Biochemist: The target is a YafQ family toxin of a type II toxin-antitoxin system from Campylobacterales.

Target sequence: MLKLKIENSFKRDVKIAYKQGLKQDEIEPIIHKLLSQELLEPKYKDHKLQGDLKDFRECHIKPDLLLIYQVKQDSLHLVRIGSHSHLFK

Starting minibinder sequence: DNNNDRRDVLFTLTVRKDPEDPKRFTGTLRGDNGKSASATGVFKSKTEAVILFPTGEIVTVRAKTHAAAVKNMKITILVRLLLYLVKFQ

The predicted pose of the binder on its target:
Amino acid sequence: MLKLKIENSFKRDVKIAYKQGLKQDEIEPIIHKLLSQELLEPKYKDHKLQGDLKDFRECHIKPDLLLIYQVKQDSLHLVRIGSHSHLFK
Amino acid sequence: DNNNDRRDVLFTLTVRKDPEDPKRFTGTLRGDNGKSASATGVFKSKTEAVILFPTGEIVTVRAKTHAAAVKNMKITILVRLLLYLVKFQ
């Protein structure tokens, strides 16, 4: 099981996502699999980002709700969560 | 964004058995930001645990082996207490 680290930006992002209707059962299974280092189902479209963000991964909790995360040094880092337009203005 | 958005919070889970009933346990998730939450539970068998969360929700965890059930219990407590803390803190 990976250690868990959360950036302050993620904490703020997830509060916004909850106010916009994110349900716990929509995000919990994904974080559970990431902590256990299990592969995400194809529908979550988990992939590495490119360019300056190549050390990060992205998955789709919902079609337009993205989780940005990183696995390094035996830790899962939760970085951002939000719509594409929110994260990539 | 300002520089405080880059601080990580490390969350550590501690699970302790009840000294008078080793099937019972308390899991406490603590962030290095001083926030914490706890859940209590019981193994009904080597492969099944029932866990009560601060929201009043009761969750059952099952697995094929005892080691897998313990792993699933720890991850379930970690994720659900994390989501509780980020939602209400």
């Amino acid at each position: 099981m990976l250690k868990l680290k959360i950036e302050n930006s993620f904490k703020r992002d997830v509060k916004i996502a909850y106010k916009q209707g994110l349900k716990q059962d929509e995000i919990e299974p994904i974080i559970h699999k990431l902590l256990s280092q299990e592969l995400l189902e194809p529908k979550y479209k988990d992939h590495k980002l490119q360019g300056d963000l190549k050390d990060f991964r992205e998955c789709h909790i919902k079609p337009d709700l993205l989780l940005i995360y990183q696995v390094k040094q035996d830790s899962l880092h939760l970085v951002r969560i939000g719509s594409h337009s929110h994260l990539f203005k | 964004d300002n520089n405080n958005d880059r601080r990580d919070v490390l969350f550590t889970l501690t699970v302790r058995k009840d000294p008078e009933d080793p099937k019972r346990f308390t899991g406490t998730l603590r962030g290095d930001n001083g926030k914490s939450a706890s859940a209590t539970g019981v193994f009904k068998s080597k492969t099944e645990a029932v866990i009560l969360f601060p929201t009043g929700e009761i969750v059952t965890v099952r697995a094929k082996t005892h080691a897998a059930a313990v792993k699933n219990m720890k991850i379930t407590i970690l994720v659900r207490l994390l989501l509780y803390l980020v939602k209400f803190q």

The structures and binding effects we discuss are computed predictions rather than measurements.

What do the binder mutations V79M and Q89A do?

Structural biologist: Predicted affinity decreases sharply. In the starting design, our template, V79 on the binder's second helix rests against target E28 and I31, while the backbone of binder Q89 hydrogen-bonds to target K15. The variant cannot be placed reliably. Methionine may be too long here, but neither mutation is tested alone.

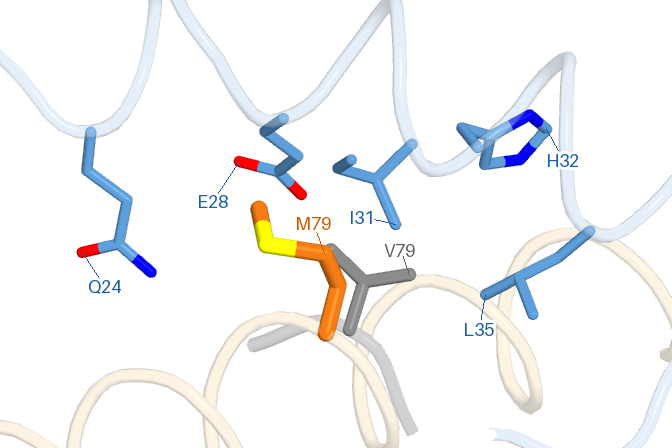
V79M near target E28, I31 and H32, with the old side chain gray, the new one orange and target residues blue. Throughout, dashed lines are the polar contacts of just the one model drawn; only those that persist from model to model count as bonds in the text.

Biochemist: What about N4T, I75F and Q89D?

Structural biologist: Together they decrease predicted affinity. Binder I75 nestles among target M1, H32, L35 and S36, and the backbones of binder N4 and Q89 bond to target N8 and K15, respectively. No dependable binding mode emerges, so crowding by the phenylalanine ring is only a possibility.

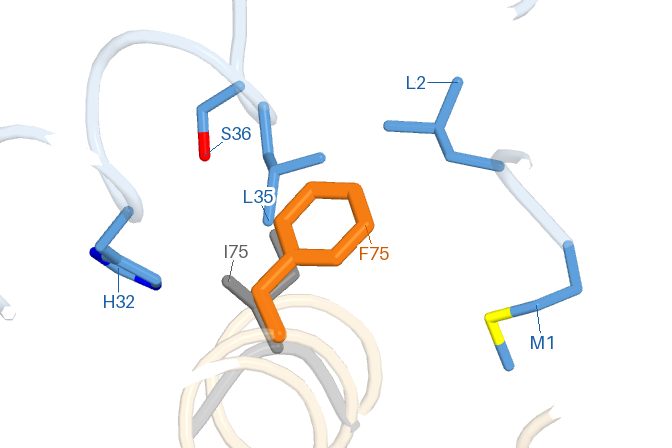
I75F with target M1, H32, L35 and S36.

Biochemist: And L78Y with Q89E?

Structural biologist: There is a large decrease in predicted affinity. Binder L78, on the second helix, meets a hydrophobic patch of target M1, L4 and L35. Tyrosine's bulk and polar hydroxyl may suit it poorly, though the variant's own contacts are uncertain.

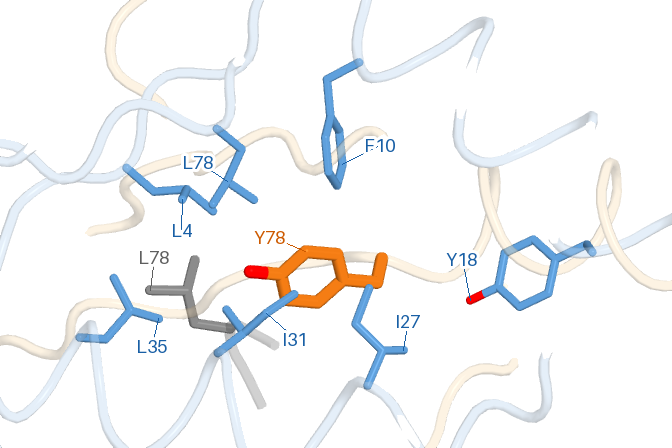
L78Y laid onto the template's pose, with target residues including L4, I31 and L35.

Biochemist: How does the variant with R7Q, F11V and L83H fare?

Structural biologist: Its predicted affinity decreases steeply. F11, on the binder's first strand, pairs its backbone with target L4 and leans on target I6. Binder R7 makes a backbone bond with target N8, and binder L83 touches target Q24, I27 and E28. Losing the aromatic ring could cost hydrophobic burial, but there is no trustworthy arrangement to check.

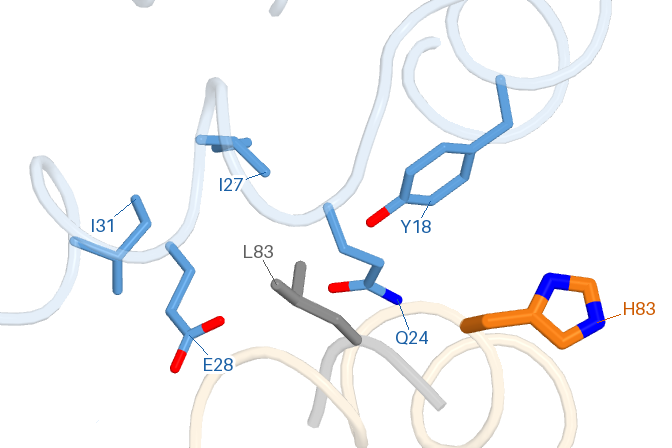
L83H beside target Q24, I27 and E28.

Biochemist: What happens with R7N, V86D and Q89Y?

Structural biologist: Predicted affinity decreases greatly, and the binder's placement becomes unclear. Binder V86, late in the second helix, lies against target K11 and V14. Aspartate may be costly to shield from water there, even beside a lysine. The other mutations alter residues that bond through their backbones and could also contribute.

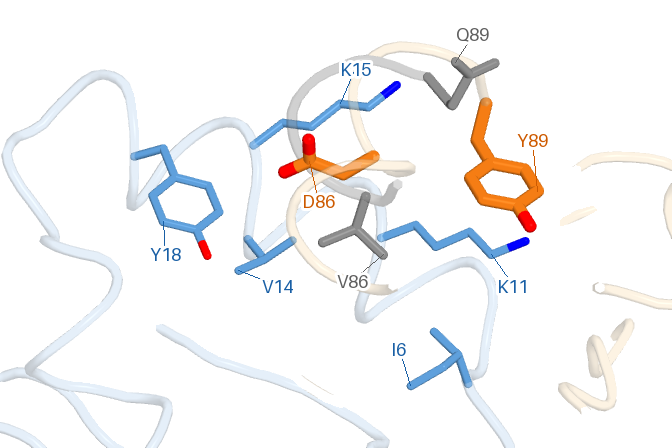
V86D and Q89Y near target K11, V14, K15 and Y18.

Biochemist: And F11L with L78I?

Structural biologist: This pair strongly decreases predicted affinity. Binder F11 and L78 both meet target L4, one from the strand and one from the helix. The variant has no well-defined position on the target. Since both replacements are hydrophobic, shape probably matters at one or both sites.

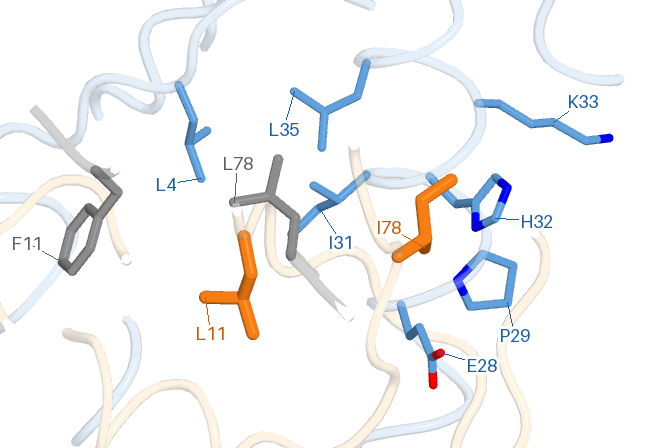
L78I and F11L laid onto the template's pose, with target residues including L4, I31 and L35.

Biochemist: What do L82A and L83I do?

Structural biologist: Predicted affinity increases, and this variant becomes the template. On the binder's second helix, A82 only grazes target L4 and I6, which leucine pressed against. Binder I83 now meets the ring of target Y18 instead of Q24, I27 and E28. Elsewhere, binder D8 gains a hydrogen bond to target N8's backbone and binder N72 one to target H32, while binder V86 leaves target V14. Perhaps the helix settles differently, but the credit belongs to the pair.

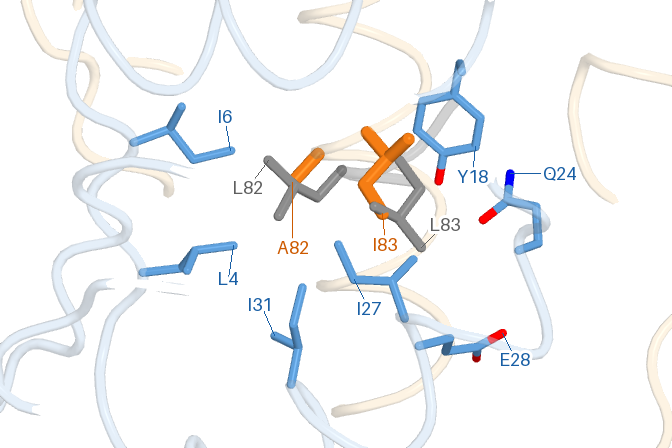
L83I and L82A with target L4, I6, Y18 and E28.

Biochemist: How about R6D and V79T?

Structural biologist: Predicted affinity decreases sharply, with no reliable placement. R6, on the binder's first helix, hardly reaches target N8, whereas binder V79 sits against target E28 and I31. Threonine puts a hydroxyl where a methyl was, which may be unfavorable, though the charge reversal could matter too.

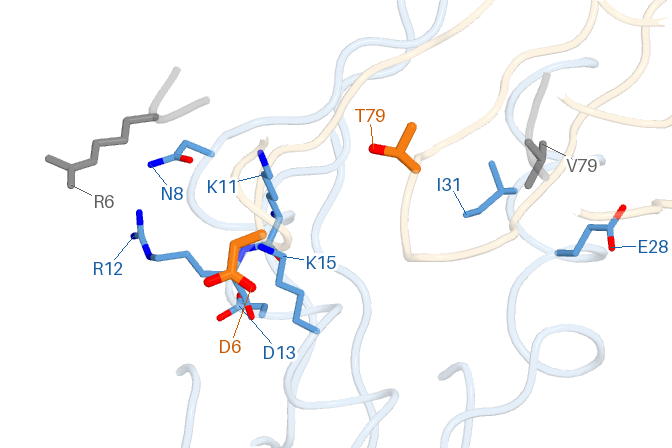
V79T and R6D laid onto the template's pose, with target residues including N8, E28 and I31.

Biochemist: And R6P with F11V?

Structural biologist: Again the decrease in predicted affinity is large, and the new contacts are unresolved. Proline could disturb the binder's first helix, while valine offers target I6 less surface than phenylalanine. Each variant replacing binder F11 has fared badly, although always with other mutations.

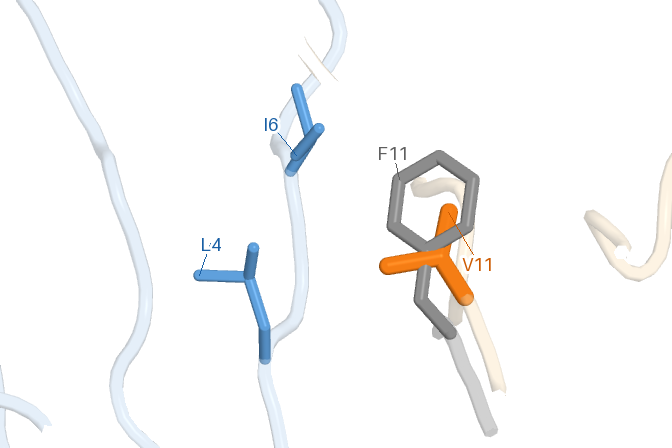
F11V beside target L4 and I6.

Biochemist: What comes of D5E, K74L and T76K?

Structural biologist: They decrease predicted affinity. Binder T76 only skims target E28 and H32, and lysine there forms a salt bridge with E28. However, binder E5 loses the backbone bond to target K11, and binder L74 loses the contact with target M1. The new charge pair apparently cannot offset those losses.

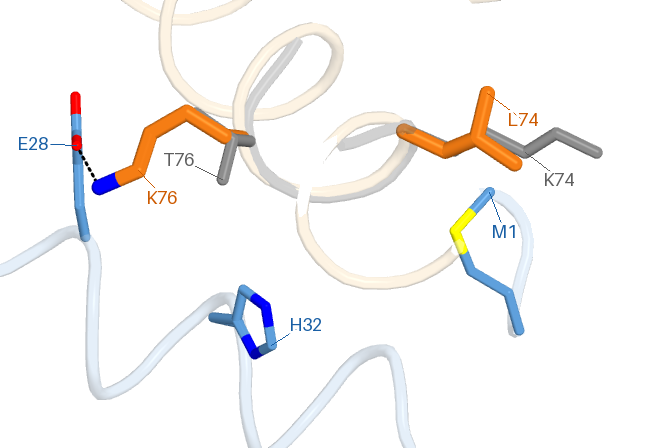
T76K and K74L with target M1, E28 and H32.

Biochemist: What about V9I and R80K?

Structural biologist: These increase predicted affinity, and both enter the template. Binder I9 keeps the strand's backbone pairing with target I6, and its larger side chain reaches target K11. Binder K80 preserves arginine's salt bridge to target E28. Binder T76 and V79 also gain contacts with target H32, while binder L78 loses target M1. Added packing may explain the gain, but neither mutation is isolated.

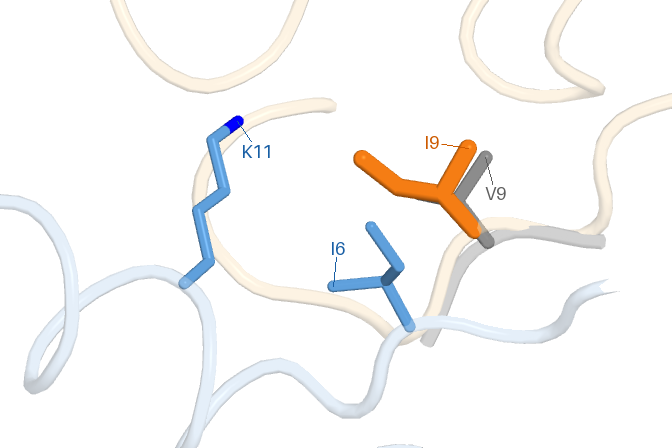
V9I beside target I6 and K11.

Biochemist: And D5Q with K80Y?

Structural biologist: Predicted affinity decreases. Binder Y80 lies against target Q24 and E28 but cannot form lysine's salt bridge. Binder position 5 has only glancing contact before and after, so the lost charge pair seems the likelier cause, although contacts also shift elsewhere.

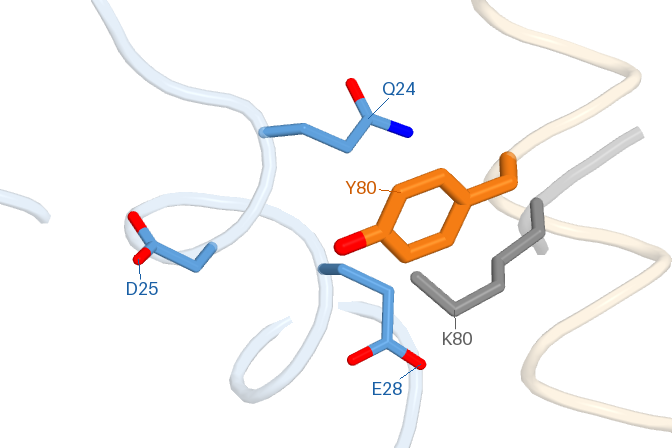
K80Y with target Q24, D25 and E28.

Biochemist: How do I9V and K87L fare?

Structural biologist: They bring a steep decrease in predicted affinity. In the template, binder I9 touches target K11, and K87, near the end of the binder's second helix, rests on target Y18. The variant cannot be positioned with confidence. Earlier templates tolerate V9, so these contacts don't explain so large a drop.

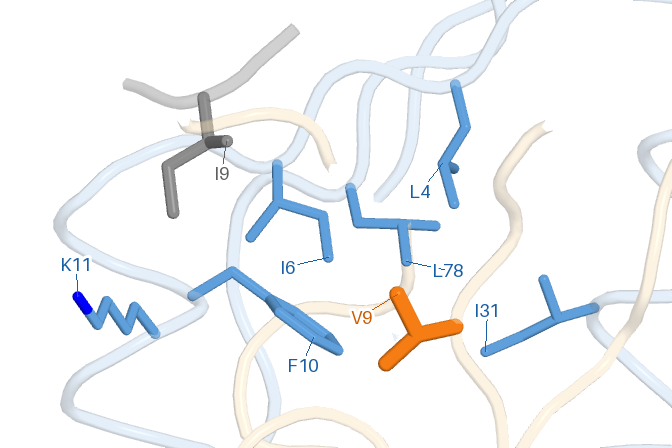
I9V laid onto the template's pose, with target residues including L4, I6 and K11.

Biochemist: What about I9T, V79I and K87L?

Structural biologist: Predicted affinity increases, making this the template. Binder T9 retains the backbone pairing with target I6 and hydrogen-bonds to target K11, where isoleucine merely packed. Binder I79 adds target L35 to its contacts with E28, I31 and H32, and binder L87 spans target K15 and Y18. A polar partner for lysine and fuller hydrophobic packing plausibly help. K87L also appears in the previous variant, so its company evidently matters.

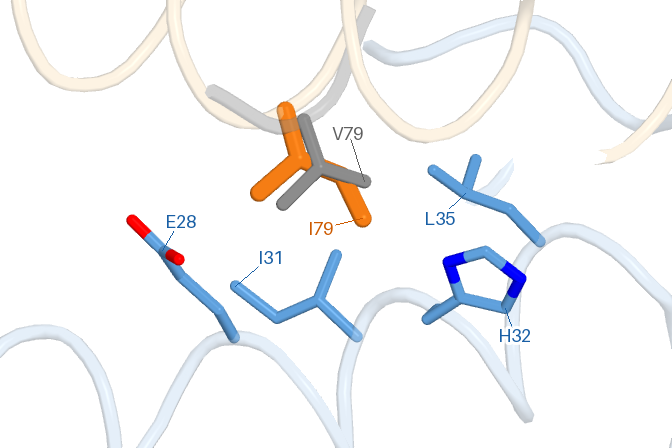
V79I among target E28, I31, H32 and L35.

Biochemist: And D8H with L87I?

Structural biologist: Predicted affinity is essentially unchanged, so the template stays. In the binder's loop, H8 removes a negative charge near target E7 but loses the hydrogen bond to target N8's backbone. Binder I87 adds target V14 to K15 and Y18. The gains and losses may cancel.

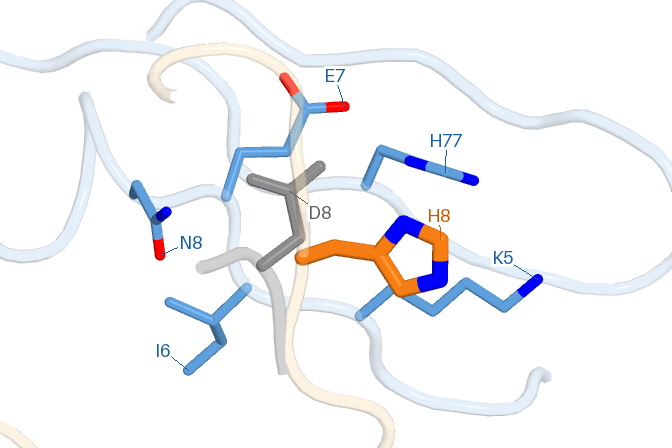
D8H near target K5, E7 and N8.

Biochemist: What do I83L, L87I and F88G do?

Structural biologist: They leave predicted affinity about level and are not kept. Either residue at binder position 83 touches target E28, and binder I87 trades target K15 for V14 while keeping Y18. Binder position 88 has no consistent target contact either way, which may be why its ring is dispensable.

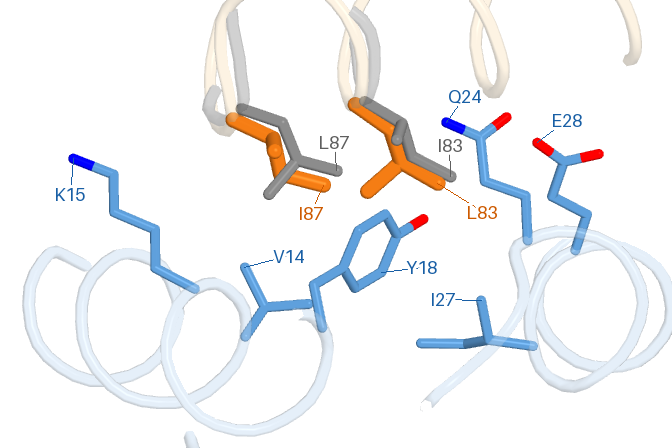
L87I and I83L with target V14, K15, Y18 and E28.

Biochemist: How about R6D, T9V and L87K?

Structural biologist: Here predicted affinity decreases. Binder D6 keeps the backbone bond to target N8. Binder V9 still pairs with target I6 but lacks the hydroxyl to bond with target K11, and binder K87 leaves target K15 and Y18, just brushing Q24. Those losses probably outweigh a new salt bridge between binder D8 and target K5.

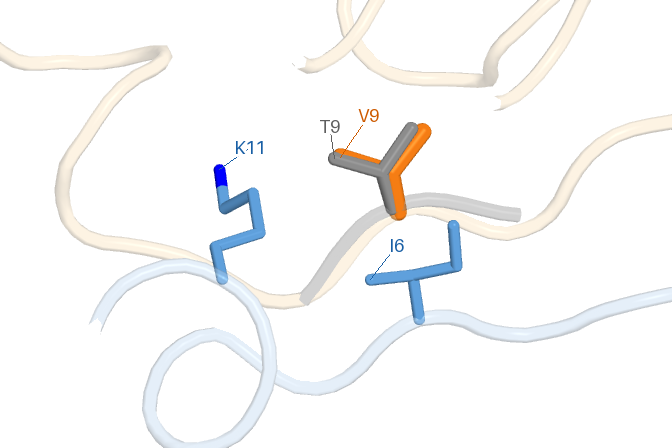
T9V beside target I6 and K11.

Biochemist: And R6K with R7P?

Structural biologist: The pair decreases predicted affinity. The backbones of binder R6 and R7 hydrogen-bond to target N8 and K11, respectively, whereas both replacements scarcely reach N8. Proline restricts the backbone and has no amide hydrogen, so it may reshape this loop.

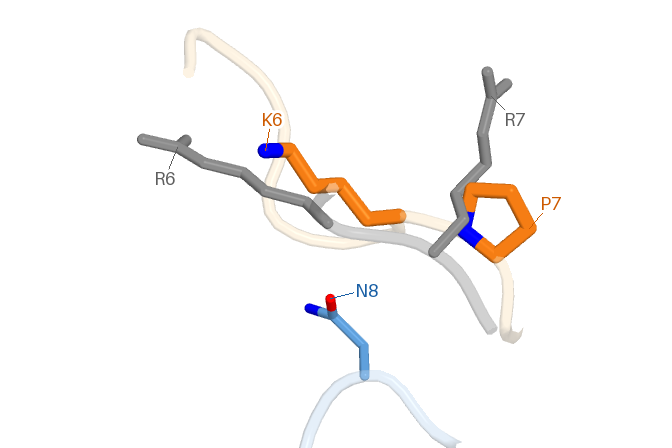
R7P and R6K near target N8.

Biochemist: Which design ranks highest overall?

Structural biologist: The variant carrying V9T, V79I, R80K, L82A, L83I and K87L relative to the start. Its predicted affinity is far higher, and its interface is modelled with confidence.

Its sequence: DNNNDRRDTLFTLTVRKDPEDPKRFTGTLRGDNGKSASATGVFKSKTEAVILFPTGEIVTVRAKTHAAAVKNMKITILIKLAIYLVLFQ

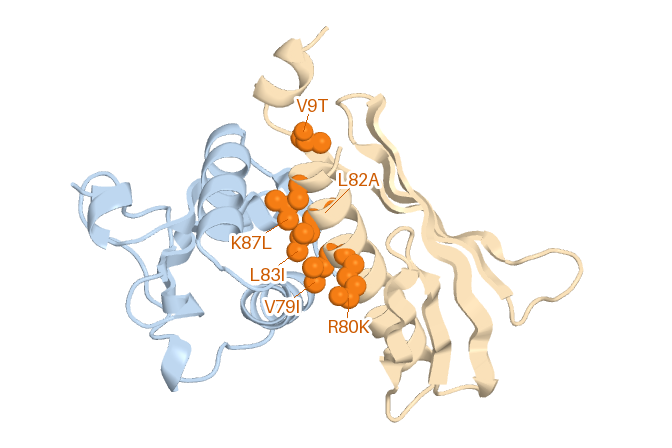
The whole final complex, with the target pale blue, the binder pale orange and side chains that differ from the start as orange spheres.

Biochemist: So what does this target want from a binder?

Structural biologist: The predictions favor a strand that pairs with the backbone of target L4 and I6, with phenylalanine at binder position 11 and a side chain at 9 that engages target K11, such as threonine. The preceding residues should remain able to hydrogen-bond to target N8 and K11.

Alongside, they favor a helix with an aliphatic face. Binder I75, L78 and I79 cover the patch around target M1, L4, I31, H32 and L35, while binder V86 and L87 reach target I6, K11, K15 and Y18. A positive charge at binder position 80 suits target E28. Alanine at binder position 82 works with isoleucine or leucine at 83, and positions 8 and 88 appear tolerant.

The predictions argue against shrinking binder F11, putting aromatic rings at 75 or 78, placing polar groups at 79 or 86, removing the charge at 80, or introducing proline at 6 or 7. Every variant combines mutations, so each of these preferences remains an inference.